The site considered here, on the beta' subunit of DNA-directed RNA polymerase from Gammaproteobacteria, poses a problem of mixed chemistry. On its largely helical surface, isoleucines and tyrosines lie among amides and carboxylates, so a binder must cover nonpolar patches while compensating the polar groups it takes out of water. The binder is an antibody Fv. Every complex described is a computed model, and every binding outcome is a prediction drawn from those models rather than a measurement.

Target sequence: MASAIDHIDNNYLAGIEFEHDYTEETRGLREILNVMDELVDKVWYNRHQNLIYSINEGEIEIVPKGTERYGNHVIHKDILDSAIKSAERVEKRYEDVGPWSDFEWGMINGKLSALRWVLGDEWDMLDT

Starting Fv: VH: EVQLQQSGPELVKPGASVKISCKASGYEFTSYHMHWVKQSHGKSLEWVGYTNPKNGKTGYNQKFKSKATLTLDNSSRTAYMELRSLTSEDSAVYYCVRQSSEKGTRYFDYWGQGTTLTVSS VL: DIKMTQSPSSMYASLGERVTITCKASQGITFWLSWFQQKPGKSPKTLIYRAKNLKDGVPSRFSGSGSGQDYSLTISSLEYEDMGIYYCLQNFLKPYTFGAGTKLELK

Here is the predicted structure of the unmutated complex.
């Protein structure tokens, strides 16, 4: 009647609970940050395309470098030129740069939000 | 159905002015920008400028700023382009064209039939 | 002003051939490019908008591709009714500018 079960009771259960519960590994920080960089780049690119749309609708005015006007209705030419070059770099790095449907856009932001939370940001912090 | 009906052909003398009309139908006129495009005798198309019927804002290609005046009459759903101090260089086909206003998109979606302007002495 | 360099200026092709027309912008235009077809005596007709999107009612043999400064219009299998002049347009920043056109003729 006595068997391996009696021998296992104290040491086996204790070992399993500590080791089994806490031995699962997450992906490494470098891998997480690389995925986040792609998501951040895509969010930025989408905002850039929205900026171009707003400029063409007349909602945002392009002003020369050094102009003493600021706010969300103007963009300085030098800043716009830098953004244009950054957008070219994003296009070279990724196959899918949109435009995204509302569903796809939600998925991109959801993934980014979750990964930011894993790395210490507040759960309800959204960057959209 | 969206339609842009332009005024008929014009034959004018150098130095005169002409006013080309573009009557819109089949959509909410104030919801879409109207653009104007010049096509010179077998050559590339040139963007002249635009008008926004919602707020009256107008923008010009600098090349045409001293030549063209773009106006609107919202009550008749008509856009106008006046060309002044005409020369033979102004002889062309002129198009009005509607810009799409769909979310996140912006493109020329409907073209007028064109108005031929001939400037000759 | 953004310069649009369209090539070739003209070409001959046979029915059923795959045809590609290109436009190069003098700077990146982030897909703000349209393609138009114009038949003799007619106004231009929009084929492609935002570089890759087929306008409703345009045959699926037409497609757009490219990114950055370099864009292409492709006709997968040429048909008789595809003869005409093709233009690209950048509507990225004003003033909007057109390519010089590509005349497509039957071989």
């Amino acid at each position: 009647m006595a068997s391996a079960i009696d021998h296992i009771d104290n040491n086996y259960l204790a070992g399993i609970e500590f080791e089994h519960d806490y031995t699962e590994e997450t992906r490494g920080l470098r891998e997480i940050l690389n995925v986040m960089d792609e998501l951040v780049d895509k969010v930025w690119y989408n905002r850039h395309q929205n900026l171009i749309y707003s400029i063409n609708e007349g909602e945002i005015e392009i002003v020369p470098k050094g102009t003493e006007r600021y706010g969300n209705h103007v963009i300085h030419k030098d800043i716009l030129d830098s953004a244009i070059k950054s957008a070219e770099r994003v296009e070279k790095r990724y196959e899918d740069v949109g435009p995204w449907s509302d569903f796809e856009w939600g998925m991109i932001n959801g993934k980014l939000s979750a990964l930011r939370w894993v790395l210490g940001d507040e759960w309800d912090m959204l960057d959209t | 159905e969206v339609q842009l009906q332009q005024s008929g052909p014009e034959l004018v003398k150098p130095g005169a002015s002409v006013k080309i009309s573009c009557k819109a139908s089949g959509y909410e006129f104030t919801s879409y920008h109207m653009h104007w495009v010049k096509q010179s005798h077998g050559k590339s198309l040139e963007w002249v400028g635009y008008t926004n019927p919602k707020n009256g804002k107008t923008g010009y290609n600098q090349k045409f700023k001293s030549k063209a005046t773009l106006t609107l009459d919202n009550s008749s759903r008509t856009a106008y382009m006046e060309l002044r101090s005409l020369t033979s260089e102004d002889s062309a086909v002129y198009y009005c064209v509607r810009q799409s206003s769909e979310k996140g998109t912006r493109y020329f979606d409907y073209w007028g039939q064109g108005t031929t302007l001939t400037v000759s002495s | 002003d953004i310069k649009m360099t369209q090539s070739p200026s003209s070409m001959y092709a046979s029915l059923g051939e795959r045809v590609t027309i290109t436009c190069k912008a003098s700077q990146g235009i982030t897909f703000w490019l349209s393609w138009f077809q114009q038949k003799p005596g007619k106004s231009p007709k929009t084929l492609i908008y935002r570089a890759k999107n087929l306008k409703d009612g345009v045959p699926s043999r037409f497609s757009g591709s490219g990114s950055g400064q370099d864009y292409s219009l492709t006709i997968s299998s040429l048909e008789y009714e595809d003869m005409g002049i093709y233009y690209c347009l950048q509507n990225f920043l004003k003033p909007y500018t057109f390519g010089a056109g590509t005349k497509l003729e039957l071989k």

Numbering is sequential along each chain, not by an antibody scheme. Binder residues are marked heavy-chain or light-chain. Each step is compared with the baseline, the best design so far, which is initially the starting Fv.

## Step 1: heavy-chain Lys103Pro

Heavy-chain Lys103Pro, in CDR-H3, is expected to hurt binding greatly. Neither residue keeps a steady hold on the target, yet heavy-chain His33 and Gln99 lose their contacts with target Glu57, and light-chain Thr30 leaves target Tyr45. Proline restricts the backbone, so a change in loop shape may be responsible.

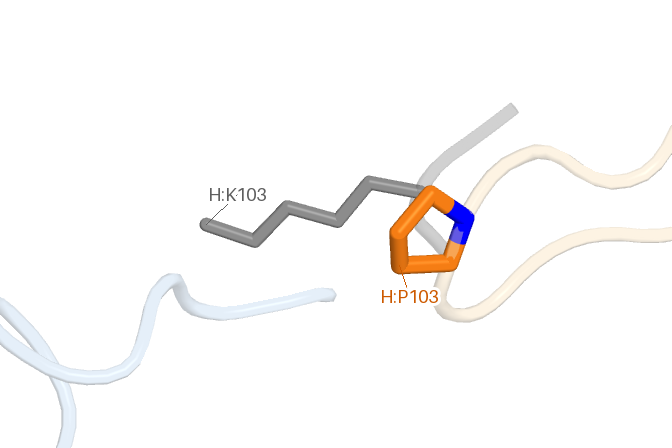
Heavy-chain Lys103Pro, with the old binder laid onto the new pose, the old side chain gray and the new orange; target residues, blue in other close-ups, are too distant to draw. These views use one predicted model apiece and draw its polar contacts as dashes; some don't hold up in repeat predictions, and the text doesn't count them.

## Step 2: light-chain Lys94Gln

With light-chain Lys94Gln in CDR-L3, the Fv is expected to be a much weaker binder. The lysine donates a hydrogen bond to the backbone of target Asn56. Shorter, neutral glutamine may be unable to reproduce it, but the variant has no reliable modelled placement to confirm this.

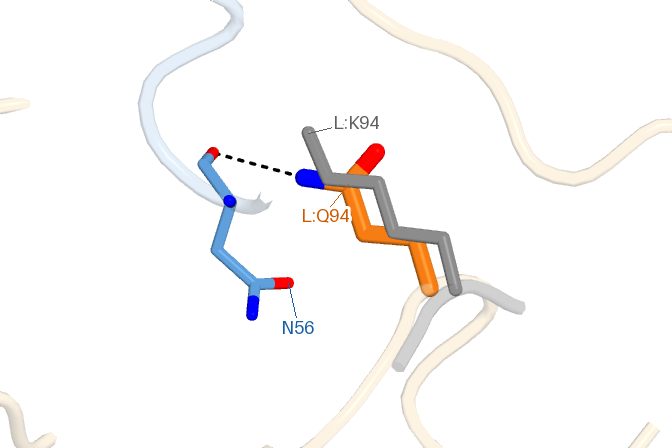
Light-chain Lys94Gln beside target Asn56.

## Step 3: light-chain Arg50Lys

The CDR-L2 substitution light-chain Arg50Lys is expected to hurt. Arginine grazes target Gln49 and Pro99, whereas lysine keeps the charge but reaches only Gln49. Elsewhere, target Glu57 trades its hydrogen bond with heavy-chain Gln99 for a salt bridge with heavy-chain Arg106. These mixed changes offer no clear explanation.

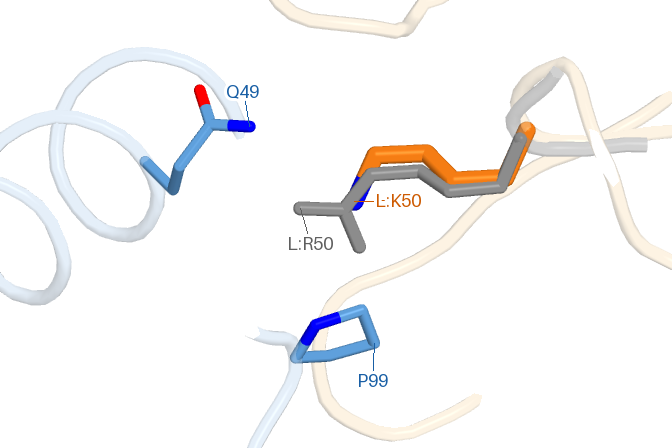
Light-chain Arg50Lys with target Gln49 and Pro99.

## Step 4: light-chain Leu93Tyr

Light-chain Leu93Tyr, in CDR-L3, is expected to give a far weaker binder. The leucine lightly brushes target Ile55, Asn56, Ile62, Leu80 and Ile84, a mostly aliphatic cluster. A large ring with a polar tip may fit poorly there, although the variant cannot be positioned with confidence.

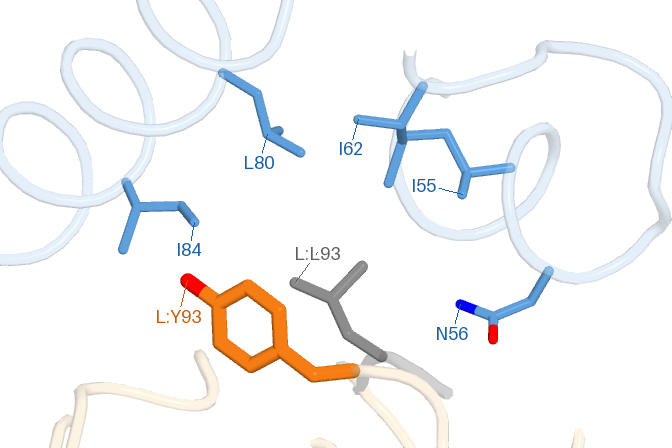
Light-chain Leu93Tyr laid onto the baseline pose, with target Ile55, Asn56, Ile62, Leu80 and Ile84.

## Step 5: light-chain Phe31Ile

In CDR-L1, light-chain Phe31Ile is expected to hurt severely. Phenylalanine rests against target Glu91 and Val97, while the isoleucine variant finds no dependable binding mode. Both side chains are hydrophobic, which suggests that the ring's reach or flat face is what matters.

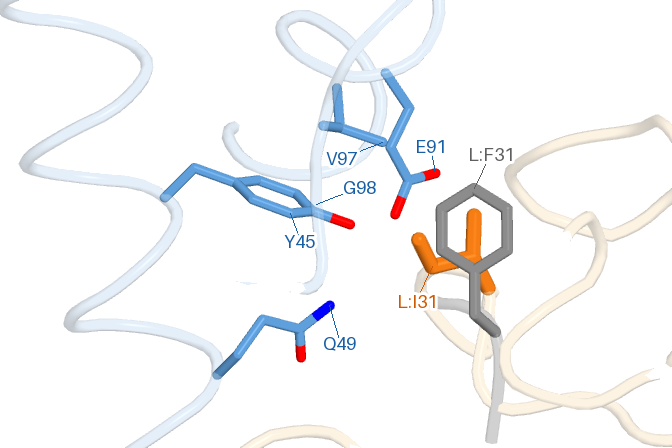
Light-chain Phe31Ile with target Tyr45, Gln49, Glu91, Val97 and Gly98.

## Step 6: light-chain Phe92Ala

An Fv carrying light-chain Phe92Ala in CDR-L3 is expected to be a weaker binder. The backbone hydrogen bond to target Asn56 survives, but a methyl group cannot replace the ring's packing against target Ile52 and Ile84. Heavy-chain contacts around target Tyr53 and Glu57 also rearrange, though uncovering the isoleucines is the simplest explanation.

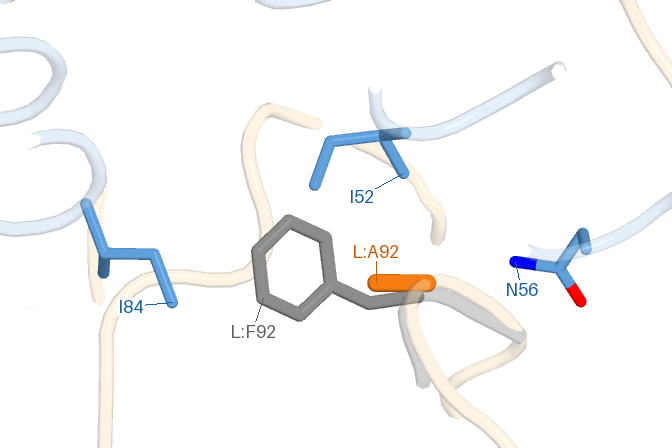
Light-chain Phe92Ala with target Ile52, Asn56 and Ile84.

## Step 7: light-chain Gly28Leu

Light-chain Gly28Leu, in CDR-L1, is expected to hurt badly. The glycine backbone forms a hydrogen bond with target Glu88, and with leucine the complex becomes too uncertain to read. A side chain may obstruct this close approach or disfavor a conformation that glycine readily adopts.

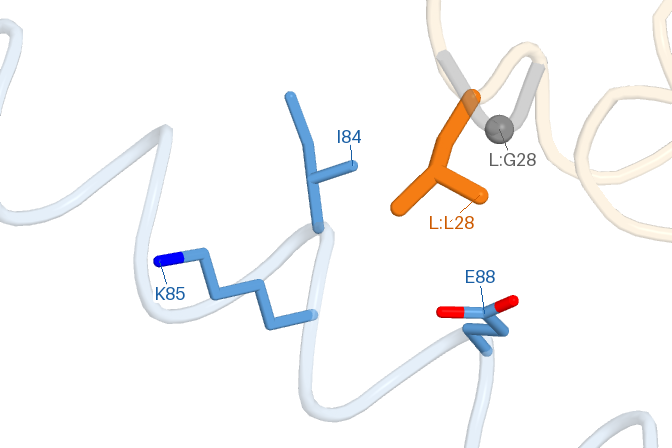
Light-chain Gly28Leu near target Ile84, Lys85 and Glu88.

## Step 8: light-chain Leu93Ala

The light-chain Leu93Ala variant is expected to be a much weaker binder. Leucine's glancing contacts with the target's aliphatic cluster give way to no trustworthy arrangement. Since both a smaller and a larger residue fare poorly, leucine probably provides a fit, or a support for CDR-L3, that its light contacts understate.

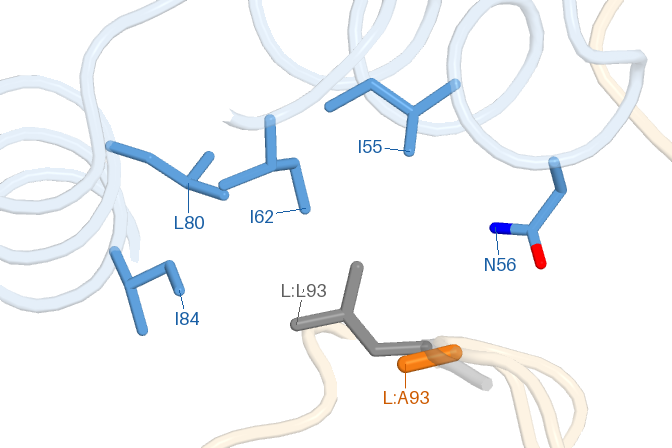
Light-chain Leu93Ala with target Ile55, Asn56, Ile62, Leu80 and Ile84.

## Step 9: light-chain Phe92Leu

Light-chain Phe92Leu is expected to hurt. Leucine retains the packing against target Ile52 and the backbone bond to target Asn56, but loses target Ile84. The Fv shifts, and light-chain Arg50 gains a hydrogen bond to target Tyr45 and a salt bridge to target Glu91. These apparently do not make up for the missing ring and the disturbed heavy-chain contacts.

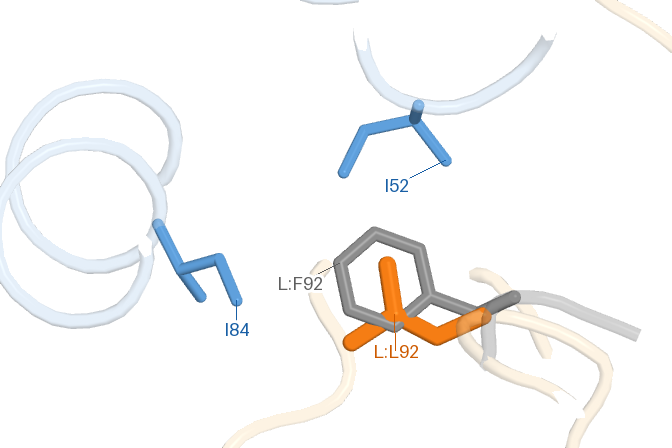
Light-chain Phe92Leu with target Ile52 and Ile84.

## Step 10: light-chain Phe92Tyr

Adding a hydroxyl through light-chain Phe92Tyr is expected to make a weaker binder. Tyrosine keeps phenylalanine's contacts and adds a hydrogen bond to target His48. However, light-chain Trp32 comes off target Ile52, and heavy-chain Gln99 releases target Glu57. The new bond may not repay the cost of desolvating the hydroxyl and unsettling nearby packing.

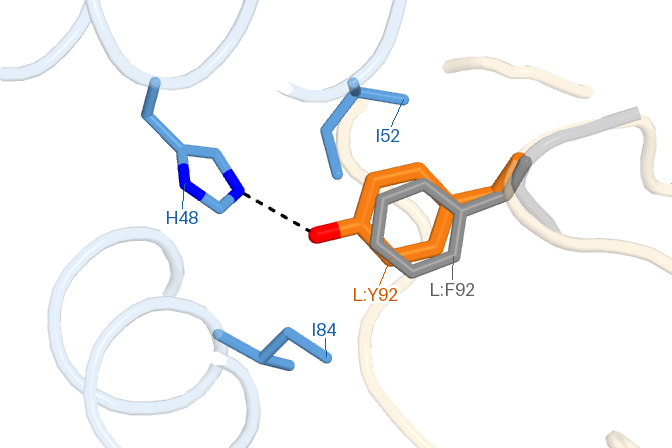
Light-chain Phe92Tyr with target His48, Ile52 and Ile84.

## Step 11: light-chain Gly28Asp

Light-chain Gly28Asp is expected to hurt greatly. Where glycine bonds through its backbone to target Glu88, aspartate yields no well-defined complex. Repulsion between carboxylates could contribute, but neutral leucine also fares badly, pointing to the loss of glycine itself.

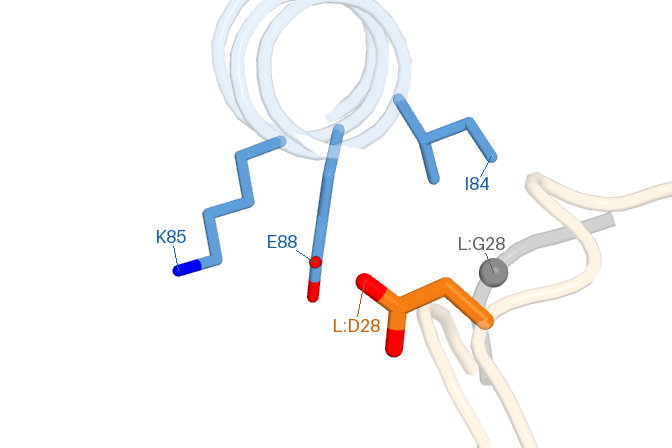
Light-chain Gly28Asp near target Ile84, Lys85 and Glu88.

## Step 12: heavy-chain Ser101Tyr

With heavy-chain Ser101Tyr in CDR-H3, the design is expected to be a weaker binder. Serine only skims target Tyr53, whereas tyrosine lies against it, and the light chain gains some packing too. Meanwhile, heavy-chain His33 and Gln99 lose target Glu57, and heavy-chain Lys57 loses its bond to the backbone of target Gly58. Accommodating the ring seems to cost more than it returns.

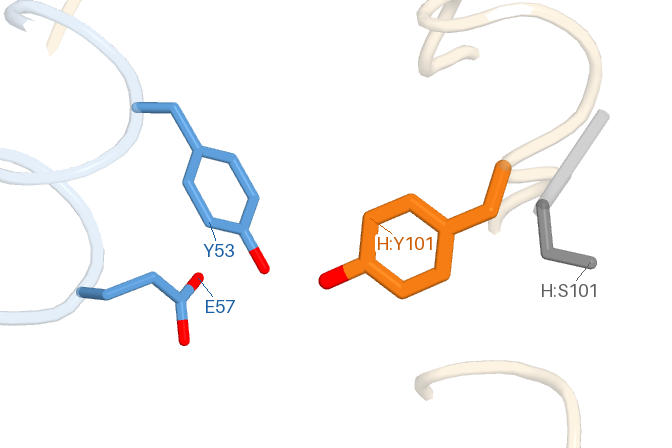
Heavy-chain Ser101Tyr, the old binder laid onto the new pose, with target Tyr53 and Glu57.

## Step 13: light-chain Thr30Ser

Light-chain Thr30Ser, in CDR-L1, is expected to help, and it enters the baseline. Serine keeps the backbone hydrogen bond to target Gln49, gives up threonine's side-chain bond to that residue and its packing against target Tyr45, and bonds instead to target Glu91. Removing the methyl may free the hydroxyl to face the carboxylate, a strong acceptor. The bond from heavy-chain Gln99 to target Glu57 disappears here too, so its loss alone is unlikely to explain earlier setbacks.

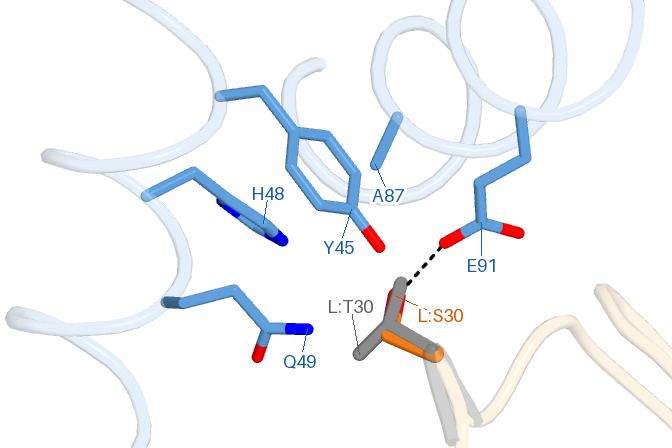
Light-chain Thr30Ser with target Tyr45, His48, Gln49, Ala87 and Glu91.

## Step 14: light-chain Gly28Phe

On the new baseline, light-chain Gly28Phe is expected to hurt severely. The ring packs against target Ile84, Ala87, Glu88 and Glu91, but glycine's backbone bond to Glu88 is gone. Light-chain Ser30, Gly68 and Gln69 also lose hydrogen bonds to target Gln49, Glu91 and Glu88, respectively. Although new bonds form elsewhere, the added bulk appears to pry apart a closely fitted polar network.

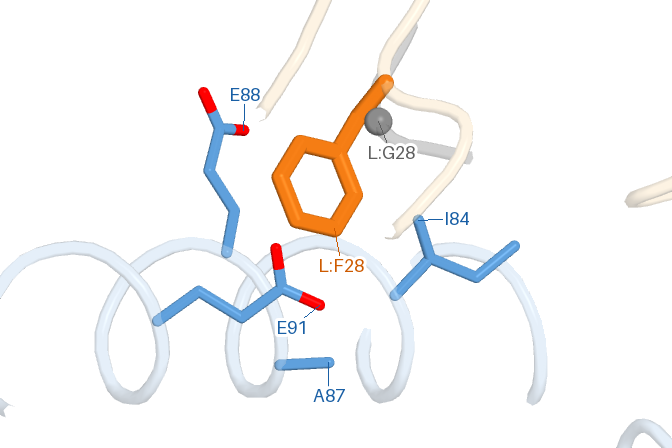
Light-chain Gly28Phe with target Ile84, Ala87, Glu88 and Glu91.

## Step 15: heavy-chain Arg106Leu

The Fv with heavy-chain Arg106Leu in CDR-H3 is expected to be a stronger binder, and the substitution is kept. In the baseline, arginine packs only against target Asn56, whereas leucine spans target Tyr53, Asn56 and Glu57. Light-chain Trp32 regains target Tyr53 and the backbone of light-chain Asn91 bonds to target Asn56, though light-chain Gln69 loses target Glu88. A compact nonpolar side chain plausibly covers the carbon surfaces of these polar residues without the cost of burying a charge.

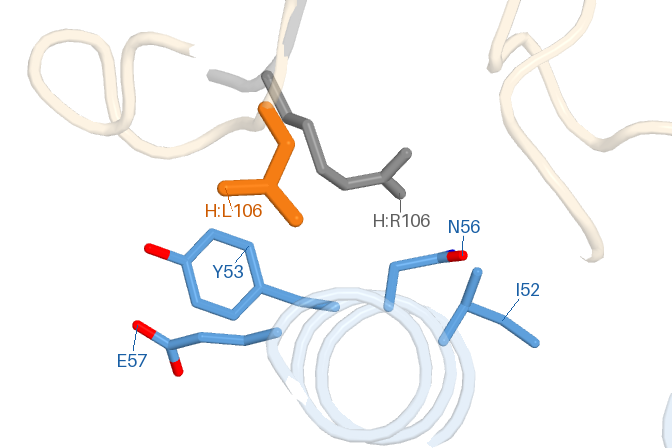
Heavy-chain Arg106Leu with target Ile52, Tyr53, Asn56 and Glu57.

## What the target asks of a binder

The best design combines light-chain Thr30Ser + heavy-chain Arg106Leu and is expected to be a much stronger binder than the starting Fv, with a confidently modelled interface.

Final Fv: VH: EVQLQQSGPELVKPGASVKISCKASGYEFTSYHMHWVKQSHGKSLEWVGYTNPKNGKTGYNQKFKSKATLTLDNSSRTAYMELRSLTSEDSAVYYCVRQSSEKGTLYFDYWGQGTTLTVSS VL: DIKMTQSPSSMYASLGERVTITCKASQGISFWLSWFQQKPGKSPKTLIYRAKNLKDGVPSRFSGSGSGQDYSLTISSLEYEDMGIYYCLQNFLKPYTFGAGTKLELK

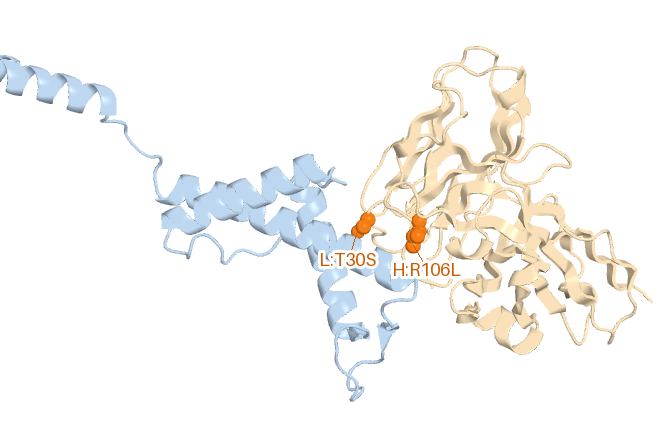
The whole final complex, with the target pale blue, the binder pale orange and the side chains that differ from the start as orange spheres.

The light chain carries most of the modelled interface. The predictions favor phenylalanine at light-chain 31, against target Glu91 and Val97, and at light-chain 92, across target Ile52 and Ile84. They favor leucine at light-chain 93, beside the aliphatic cluster, and at heavy-chain 106, over target Tyr53, Asn56 and Glu57.

For polar recognition, they favor glycine at light-chain 28 near target Glu88, serine's small hydroxyl at light-chain 30 for target Glu91, and lysine at light-chain 94 for the backbone of target Asn56. Light-chain Trp32, Asn91 and Tyr96 and heavy-chain His33 and Lys57 also contact the target, but alternatives there are untested.

The predictions disfavor adding a side chain at light-chain 28, resizing light-chain 92 or 93, exchanging arginine for lysine at light-chain 50, and placing proline at heavy-chain 103 or tyrosine at heavy-chain 101. At this site, extra contacts obtained through extra bulk tend to displace existing ones, and the substitutions expected to help both use a smaller side chain.